Researcher: How can a small protein cover exposed hydrophobic side chains while also satisfying the backbone hydrogen bonds of a neighbouring strand? That is the problem at this site on the sulfurtransferase complex subunit TusB.

The target sequence is: MTDANLYLIQASFDSTTTSLAQLNAMYAPQDSVVLMGDAVLHQHHPLCAQLDKIYVLENDAEILNGHLAKNVHPIDYAAFATLCLAHQRCISLK

The starting minibinder, of 65 residues, is: SRRVYRARSSEHGITLFVAEEGDYAVVTMERRGAIAYFRAPKKQLEELFEQLGIDDDYEVLEVVN

Modeller: Every structure and effect here is computed, not measured. Each design is compared with the reference, the best so far, which is initially the starting sequence.

Researcher: Is the interaction with the target likely to be reinforced by Y37V, in the binder's fourth strand?

Modeller: No, it is predicted to be undermined. Tyr37 makes backbone hydrogen bonds to the target's Gln10 and Ser92 and lies against Lys94. The valine design has no reliable pose, so blaming the missing ring is only an inference.

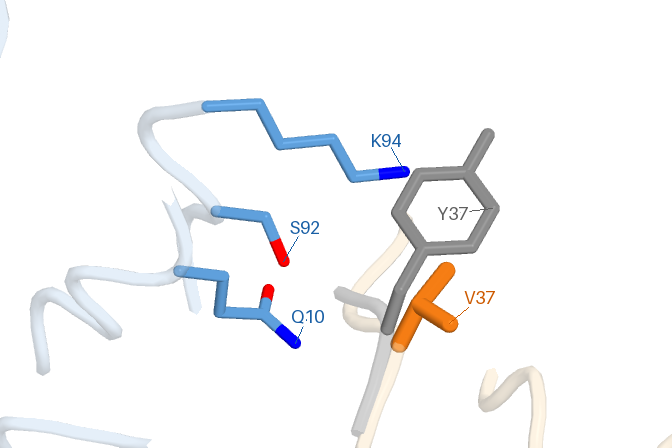
Y37V, with the old side chain gray, the new one orange, and target Gln10, Ser92 and Lys94 blue. Only one of the repeated predictions is pictured each time, with dashes for its possible hydrogen bonds; some don't hold up in repeat predictions, and the text doesn't count them.

Researcher: True or false: A40E, further along that strand, changes binding very little.

Modeller: False; predicted binding deteriorates sharply. Ala40 rests against the target's Tyr77, and the variant cannot be placed with confidence. Burying a charge beside that ring is plausibly costly.

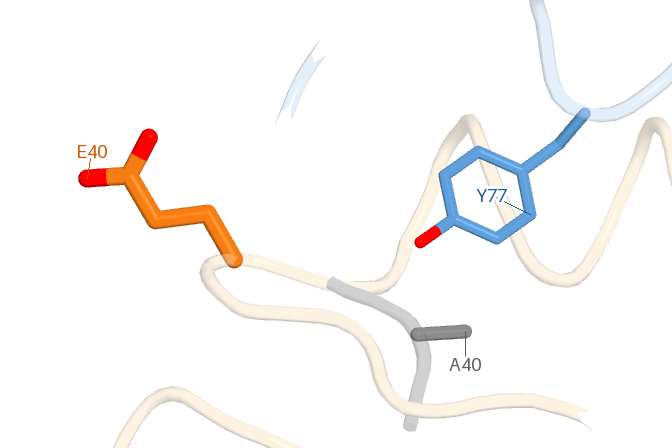
A40E laid onto the reference pose, beside target Tyr77.

Researcher: Say we put A34N into the same strand. Gain, loss, or no real change?

Modeller: A large predicted gain, and this becomes the reference. Asn34 keeps alanine's contact with the target's Arg89 and adds a hydrogen bond to the Cys90 backbone, which may secure this end of the strand. Elsewhere, binder Arg31 gains a bond to the backbone of target Leu85, while binder Arg32 and Phe38 reach target Gln88 and Leu8, respectively.

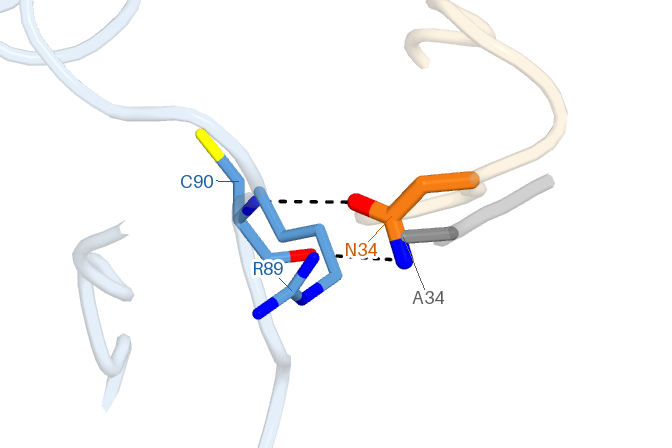
A34N with target Arg89 and Cys90.

Researcher: With Asn34 in place, is binding enhanced by Y37V?

Modeller: No, it is diminished in the prediction. Tyrosine nestles against the target's Gln10, Ser92 and Lys94. Valine keeps the backbone bond to Gln10 but loses that packing and the bond to Ser92, suggesting that the ring helps seat the strand.

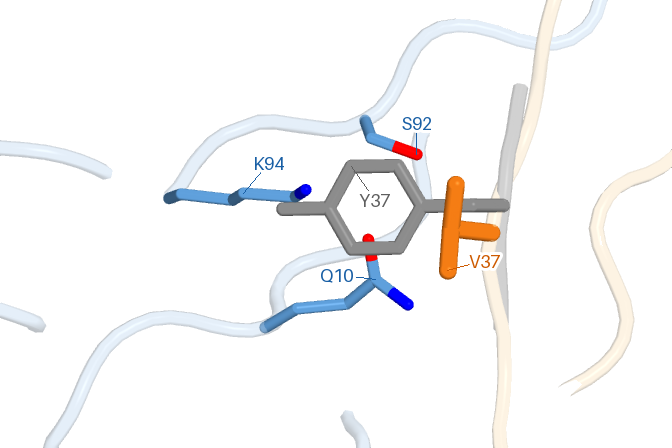
Y37V with target Gln10, Ser92 and Lys94.

Researcher: In what direction, if any, would R31P in the third strand move binding?

Modeller: Steeply downward, as modelled. Arg31 donates hydrogen bonds to the target backbone at Cys84, Leu85 and His87. Proline cannot donate any and tends to distort strands, though no dependable pose shows which matters.

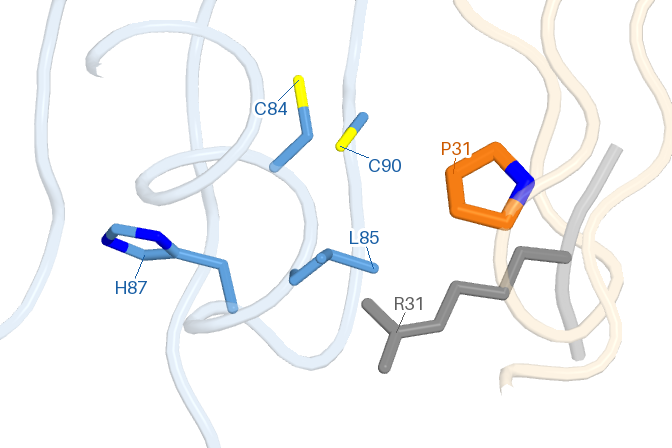
R31P with target Cys84, Leu85, His87 and Cys90.

Researcher: Can you tell me whether H12P, A36S and L45V together damage the interface?

Modeller: Yes, predicted binding suffers badly. The binder's loop residue His12 touches target Leu85, its strand residue Ala36 touches target Cys90, and its helical Leu45 has no steady partner. Proline might reshape the loop, and serine adds polarity to a packed spot, but the pose is uncertain and no mutation can be singled out.

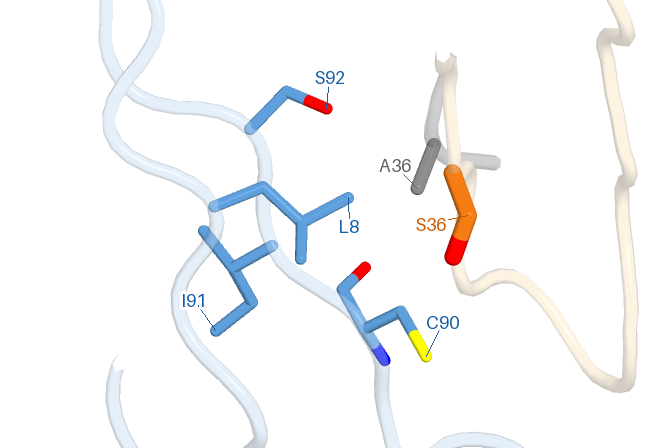
A36S laid onto the reference pose, with target Leu8, Cys90, Ile91 and Ser92.

Researcher: Is A40E likely to reinforce the interaction now that the binder carries Asn34?

Modeller: No, it is expected to undermine it severely. Alanine's contact with target Tyr77 again gives way to an unresolved pose, consistent with a carboxylate being unwelcome there.

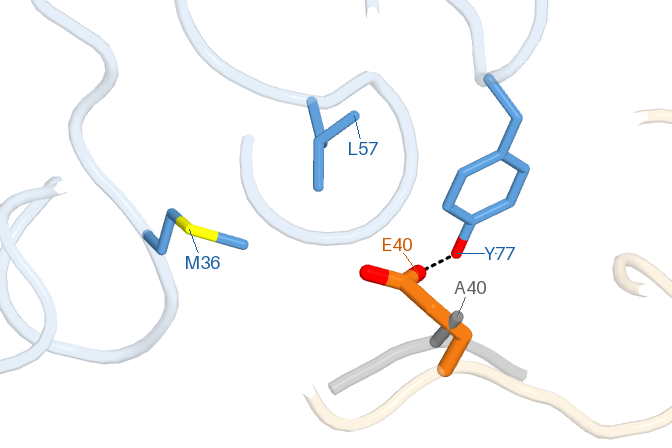
A40E with target Met36, Leu57 and Tyr77.

Researcher: True or false: the uncharged mutation A40T changes binding very little.

Modeller: False; computed binding falls greatly. Threonine still meets target Tyr77, but binder Arg39 loses its backbone bond to that residue, and binder Arg32 lets go of target Gln88. A polar side chain that branches close to the backbone may fit poorly here.

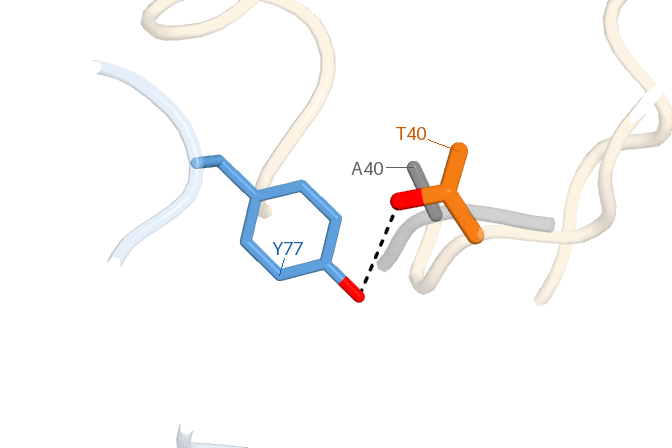
A40T beside target Tyr77.

Researcher: Say we combine N34L, Y37R and F38W in the fourth strand. Gain, loss, or no real change?

Modeller: A large predicted loss, with no trustworthy pose. Leucine lacks the amide with which Asn34 can bond to target Cys90, and arginine replaces a packed ring with a charge. Tryptophan may be too bulky where Phe38 fits against the target's Leu8, Met36 and Phe80. Any of these could contribute.

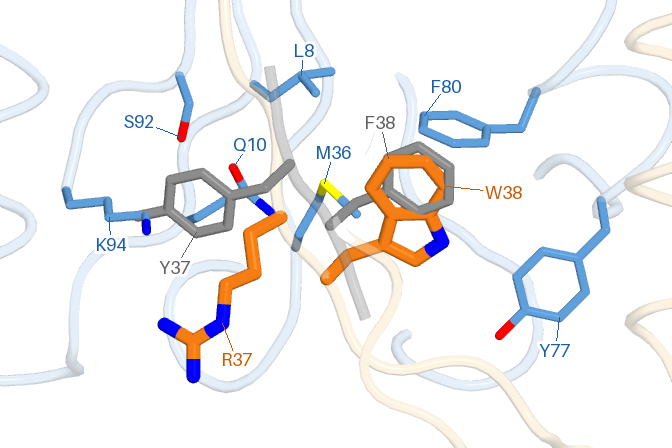
F38W and Y37R with target Leu8, Gln10, Met36, Tyr77, Phe80, Ser92 and Lys94.

Researcher: Is binding enhanced by the design with R32E, F38G and R39H?

Modeller: No, predicted binding is greatly diminished. In the reference, loop residue Arg32 bonds to target Gln88, Phe38 covers the hydrophobic patch, and the Arg39 backbone bonds to target Tyr77. The variant reverses a charge, removes a ring and probably loosens the strand. It finds no clear placement, and the causes cannot be separated.

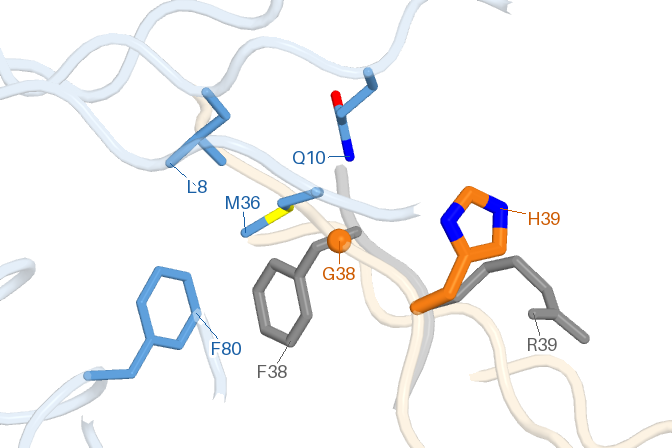
F38G and R39H laid onto the reference pose, with target Leu8, Gln10, Met36 and Phe80.

Researcher: Which way, if any, would N34W move binding?

Modeller: Downward, in the prediction. Tryptophan lies against the target's Arg89 and Cys90 but gives up asparagine's hydrogen bond, and binder Arg31 loses its bonds to target Cys84 and Leu85. New contacts elsewhere with target Tyr77 apparently do not compensate.

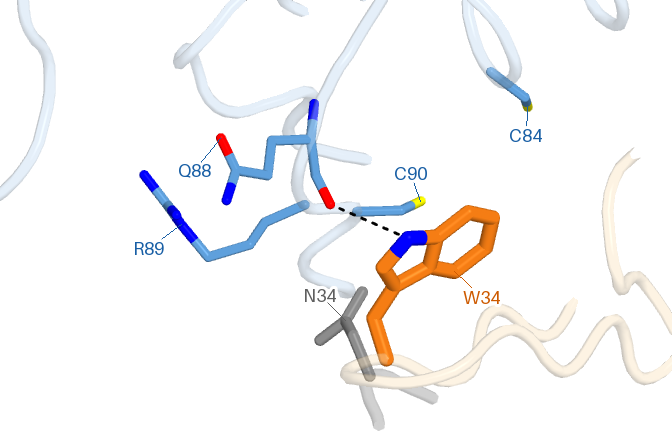
N34W with target Cys84, Gln88, Arg89 and Cys90.

Researcher: Can you tell me whether A40M damages the interface?

Modeller: No, it is predicted to benefit binding, and Met40 joins the reference. Like alanine, it touches target Tyr77, as binder Glu47 now does too. A flexible, unbranched, nonpolar chain probably suits that ring. Binder Arg39 loses its bond to Tyr77 here as well, so that loss alone cannot explain the threonine result.

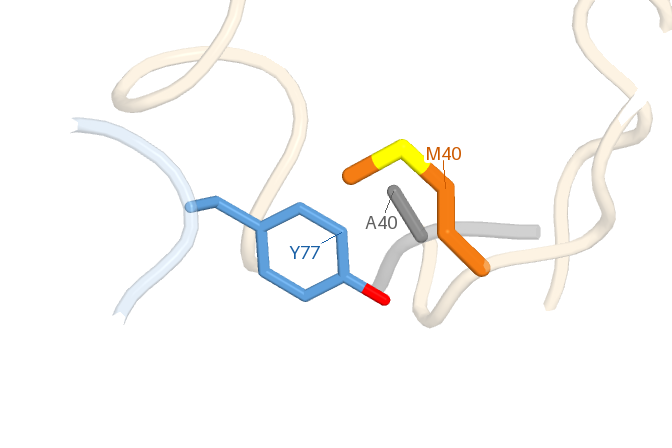
A40M beside target Tyr77.

Researcher: Is Y37V likely to reinforce the interaction alongside Met40?

Modeller: No, the modelled interaction is heavily undermined. Tyrosine's packing and backbone bond with target Ser92 are replaced by just a backbone bond to Gln10. Binder Arg31 also loses its bond to target Leu85, hinting at a wider shift.

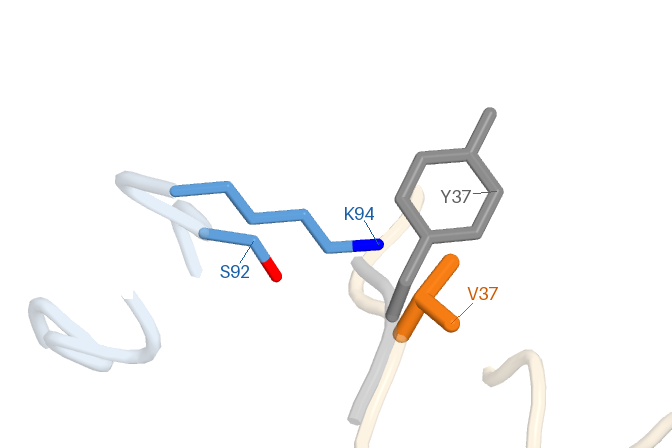
Y37V with target Ser92 and Lys94.

Researcher: True or false: F17I, in the second strand, changes binding very little.

Modeller: False; predicted binding improves, and Ile17 is carried forward. Neither residue makes steady contact with the target, so the contacts do not explain this.

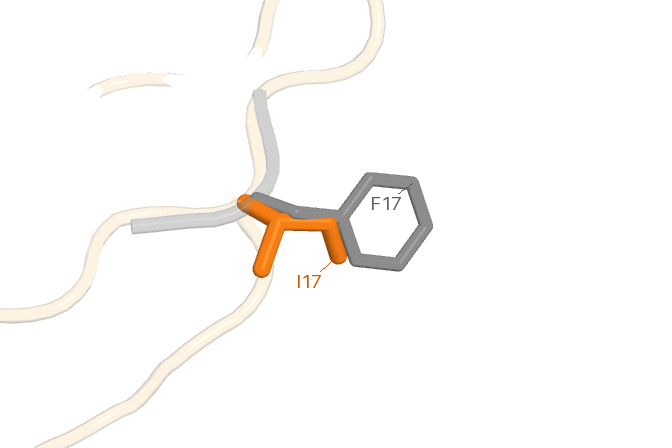
F17I, with no target residue close enough to be drawn.

Researcher: Say we combine Y37V with Q44L and Q51G in the binder's helix. Gain, loss, or no real change?

Modeller: A predicted gain, and all three enter the reference. Leu44 keeps glutamine's contact with target Tyr77 and also reaches Asn59. Gly51 only grazes the target's Ala81 and Leu85, where glutamine touched Ala78 and Ala81 and bonded to Thr82. Val37 keeps the backbone bond to target Ser92, while binder Glu47 and Leu48 gain contacts with Tyr77. Since Y37V alone fares worse in earlier backgrounds, the helix mutations may offset it, but neither is isolated.

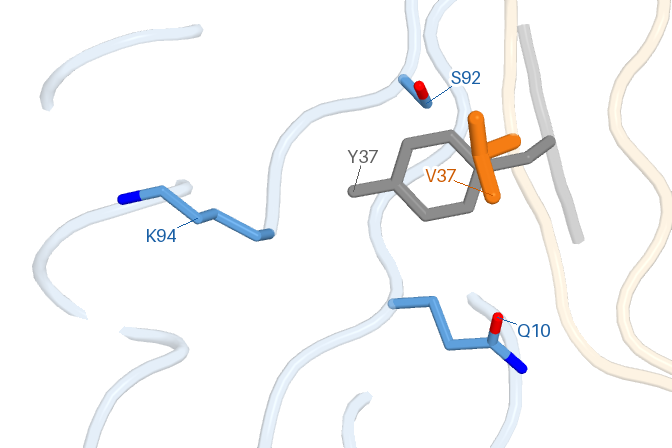
Y37V with target Gln10, Ser92 and Lys94.

Researcher: Is binding enhanced by L52H, in the same helix?

Modeller: No, it is expected to be much diminished. Leu52 sits against the target's Ala81 and Leu85, and histidine yields no convincing pose. A polar ring is probably a poor match for those nonpolar side chains.

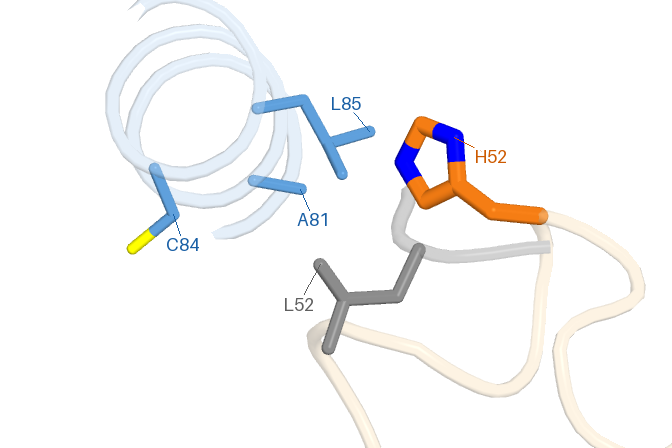
L52H with target Ala81, Cys84 and Leu85.

Researcher: In what direction, if any, would A36V, L44Y and G51L together move binding?

Modeller: Far downward, by prediction. Val36 adds target Leu8 to its Cys90 contact, Tyr44 keeps target Tyr77 but loses Asn59, and Leu51 settles onto target Ala78 and Ala81. Meanwhile binder Phe38 loses Leu8, Met29 loses Cys90, and Val37 switches its backbone bond from target Ser92 to Gln10. The combined bulk may displace existing contacts.

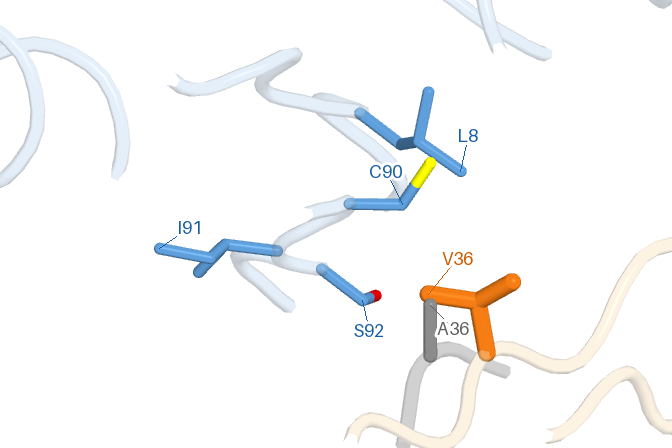
A36V with target Leu8, Cys90, Ile91 and Ser92.

Researcher: Can you tell me whether R31I damages the interface?

Modeller: No, predicted binding roughly holds, and the reference keeps Arg31. Isoleucine only brushes target Cys84, giving up arginine's bonds to the Cys84 and Leu85 backbone. Binder Arg32, however, trades its bond to target Gln88 for bonds to the backbone of Cys84 and His87, which may compensate. Proline's penalty here may therefore owe more to strand geometry than to the missing arginine.

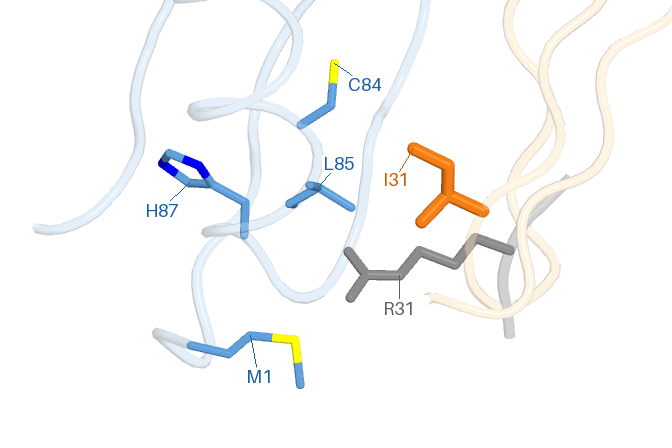
R31I with target Met1, Cys84, Leu85 and His87.

Researcher: Which design ranks best overall?

Modeller: The one carrying F17I, A34N, Y37V, A40M, Q44L and Q51G. It is predicted to bind far better than the start, with a confidently modelled interface.

Its sequence is: SRRVYRARSSEHGITLIVAEEGDYAVVTMERRGNIAVFRMPKKLLEELFEGLGIDDDYEVLEVVN

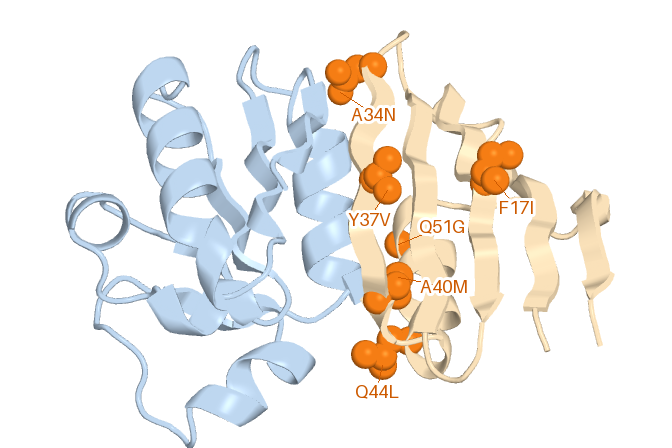
The whole final complex, with the target pale blue, the binder pale orange, and side chains that differ from the start as orange spheres.

Researcher: What does this target want from a binder?

Modeller: The predictions favor a strand whose backbone bonds to the target's Gln10 and Ser92, with nonpolar side chains alongside. Binder Phe38 covers target Leu8, Met36 and Phe80. Binder Met40, Leu44 and Leu48 gather around target Tyr77, binder Leu52 meets target Ala81 and Leu85, and binder Met29 and Ala36 flank target Cys90.

At binder position 34, they favor asparagine over alanine or tryptophan, although its hydrogen bond does not persist in the final model. Position 40 does best with a flexible nonpolar chain, and position 31 accepts arginine or isoleucine. Position 37 prefers tyrosine when changed alone, with valine coming out ahead only alongside Leu44 and Gly51. Away from the interface, isoleucine is favored at 17.

They disfavor glutamate or threonine at 40, proline at 31 and histidine at 52. Replacing Phe38 or enlarging Ala36 also looks risky, though that evidence comes only from combined mutations.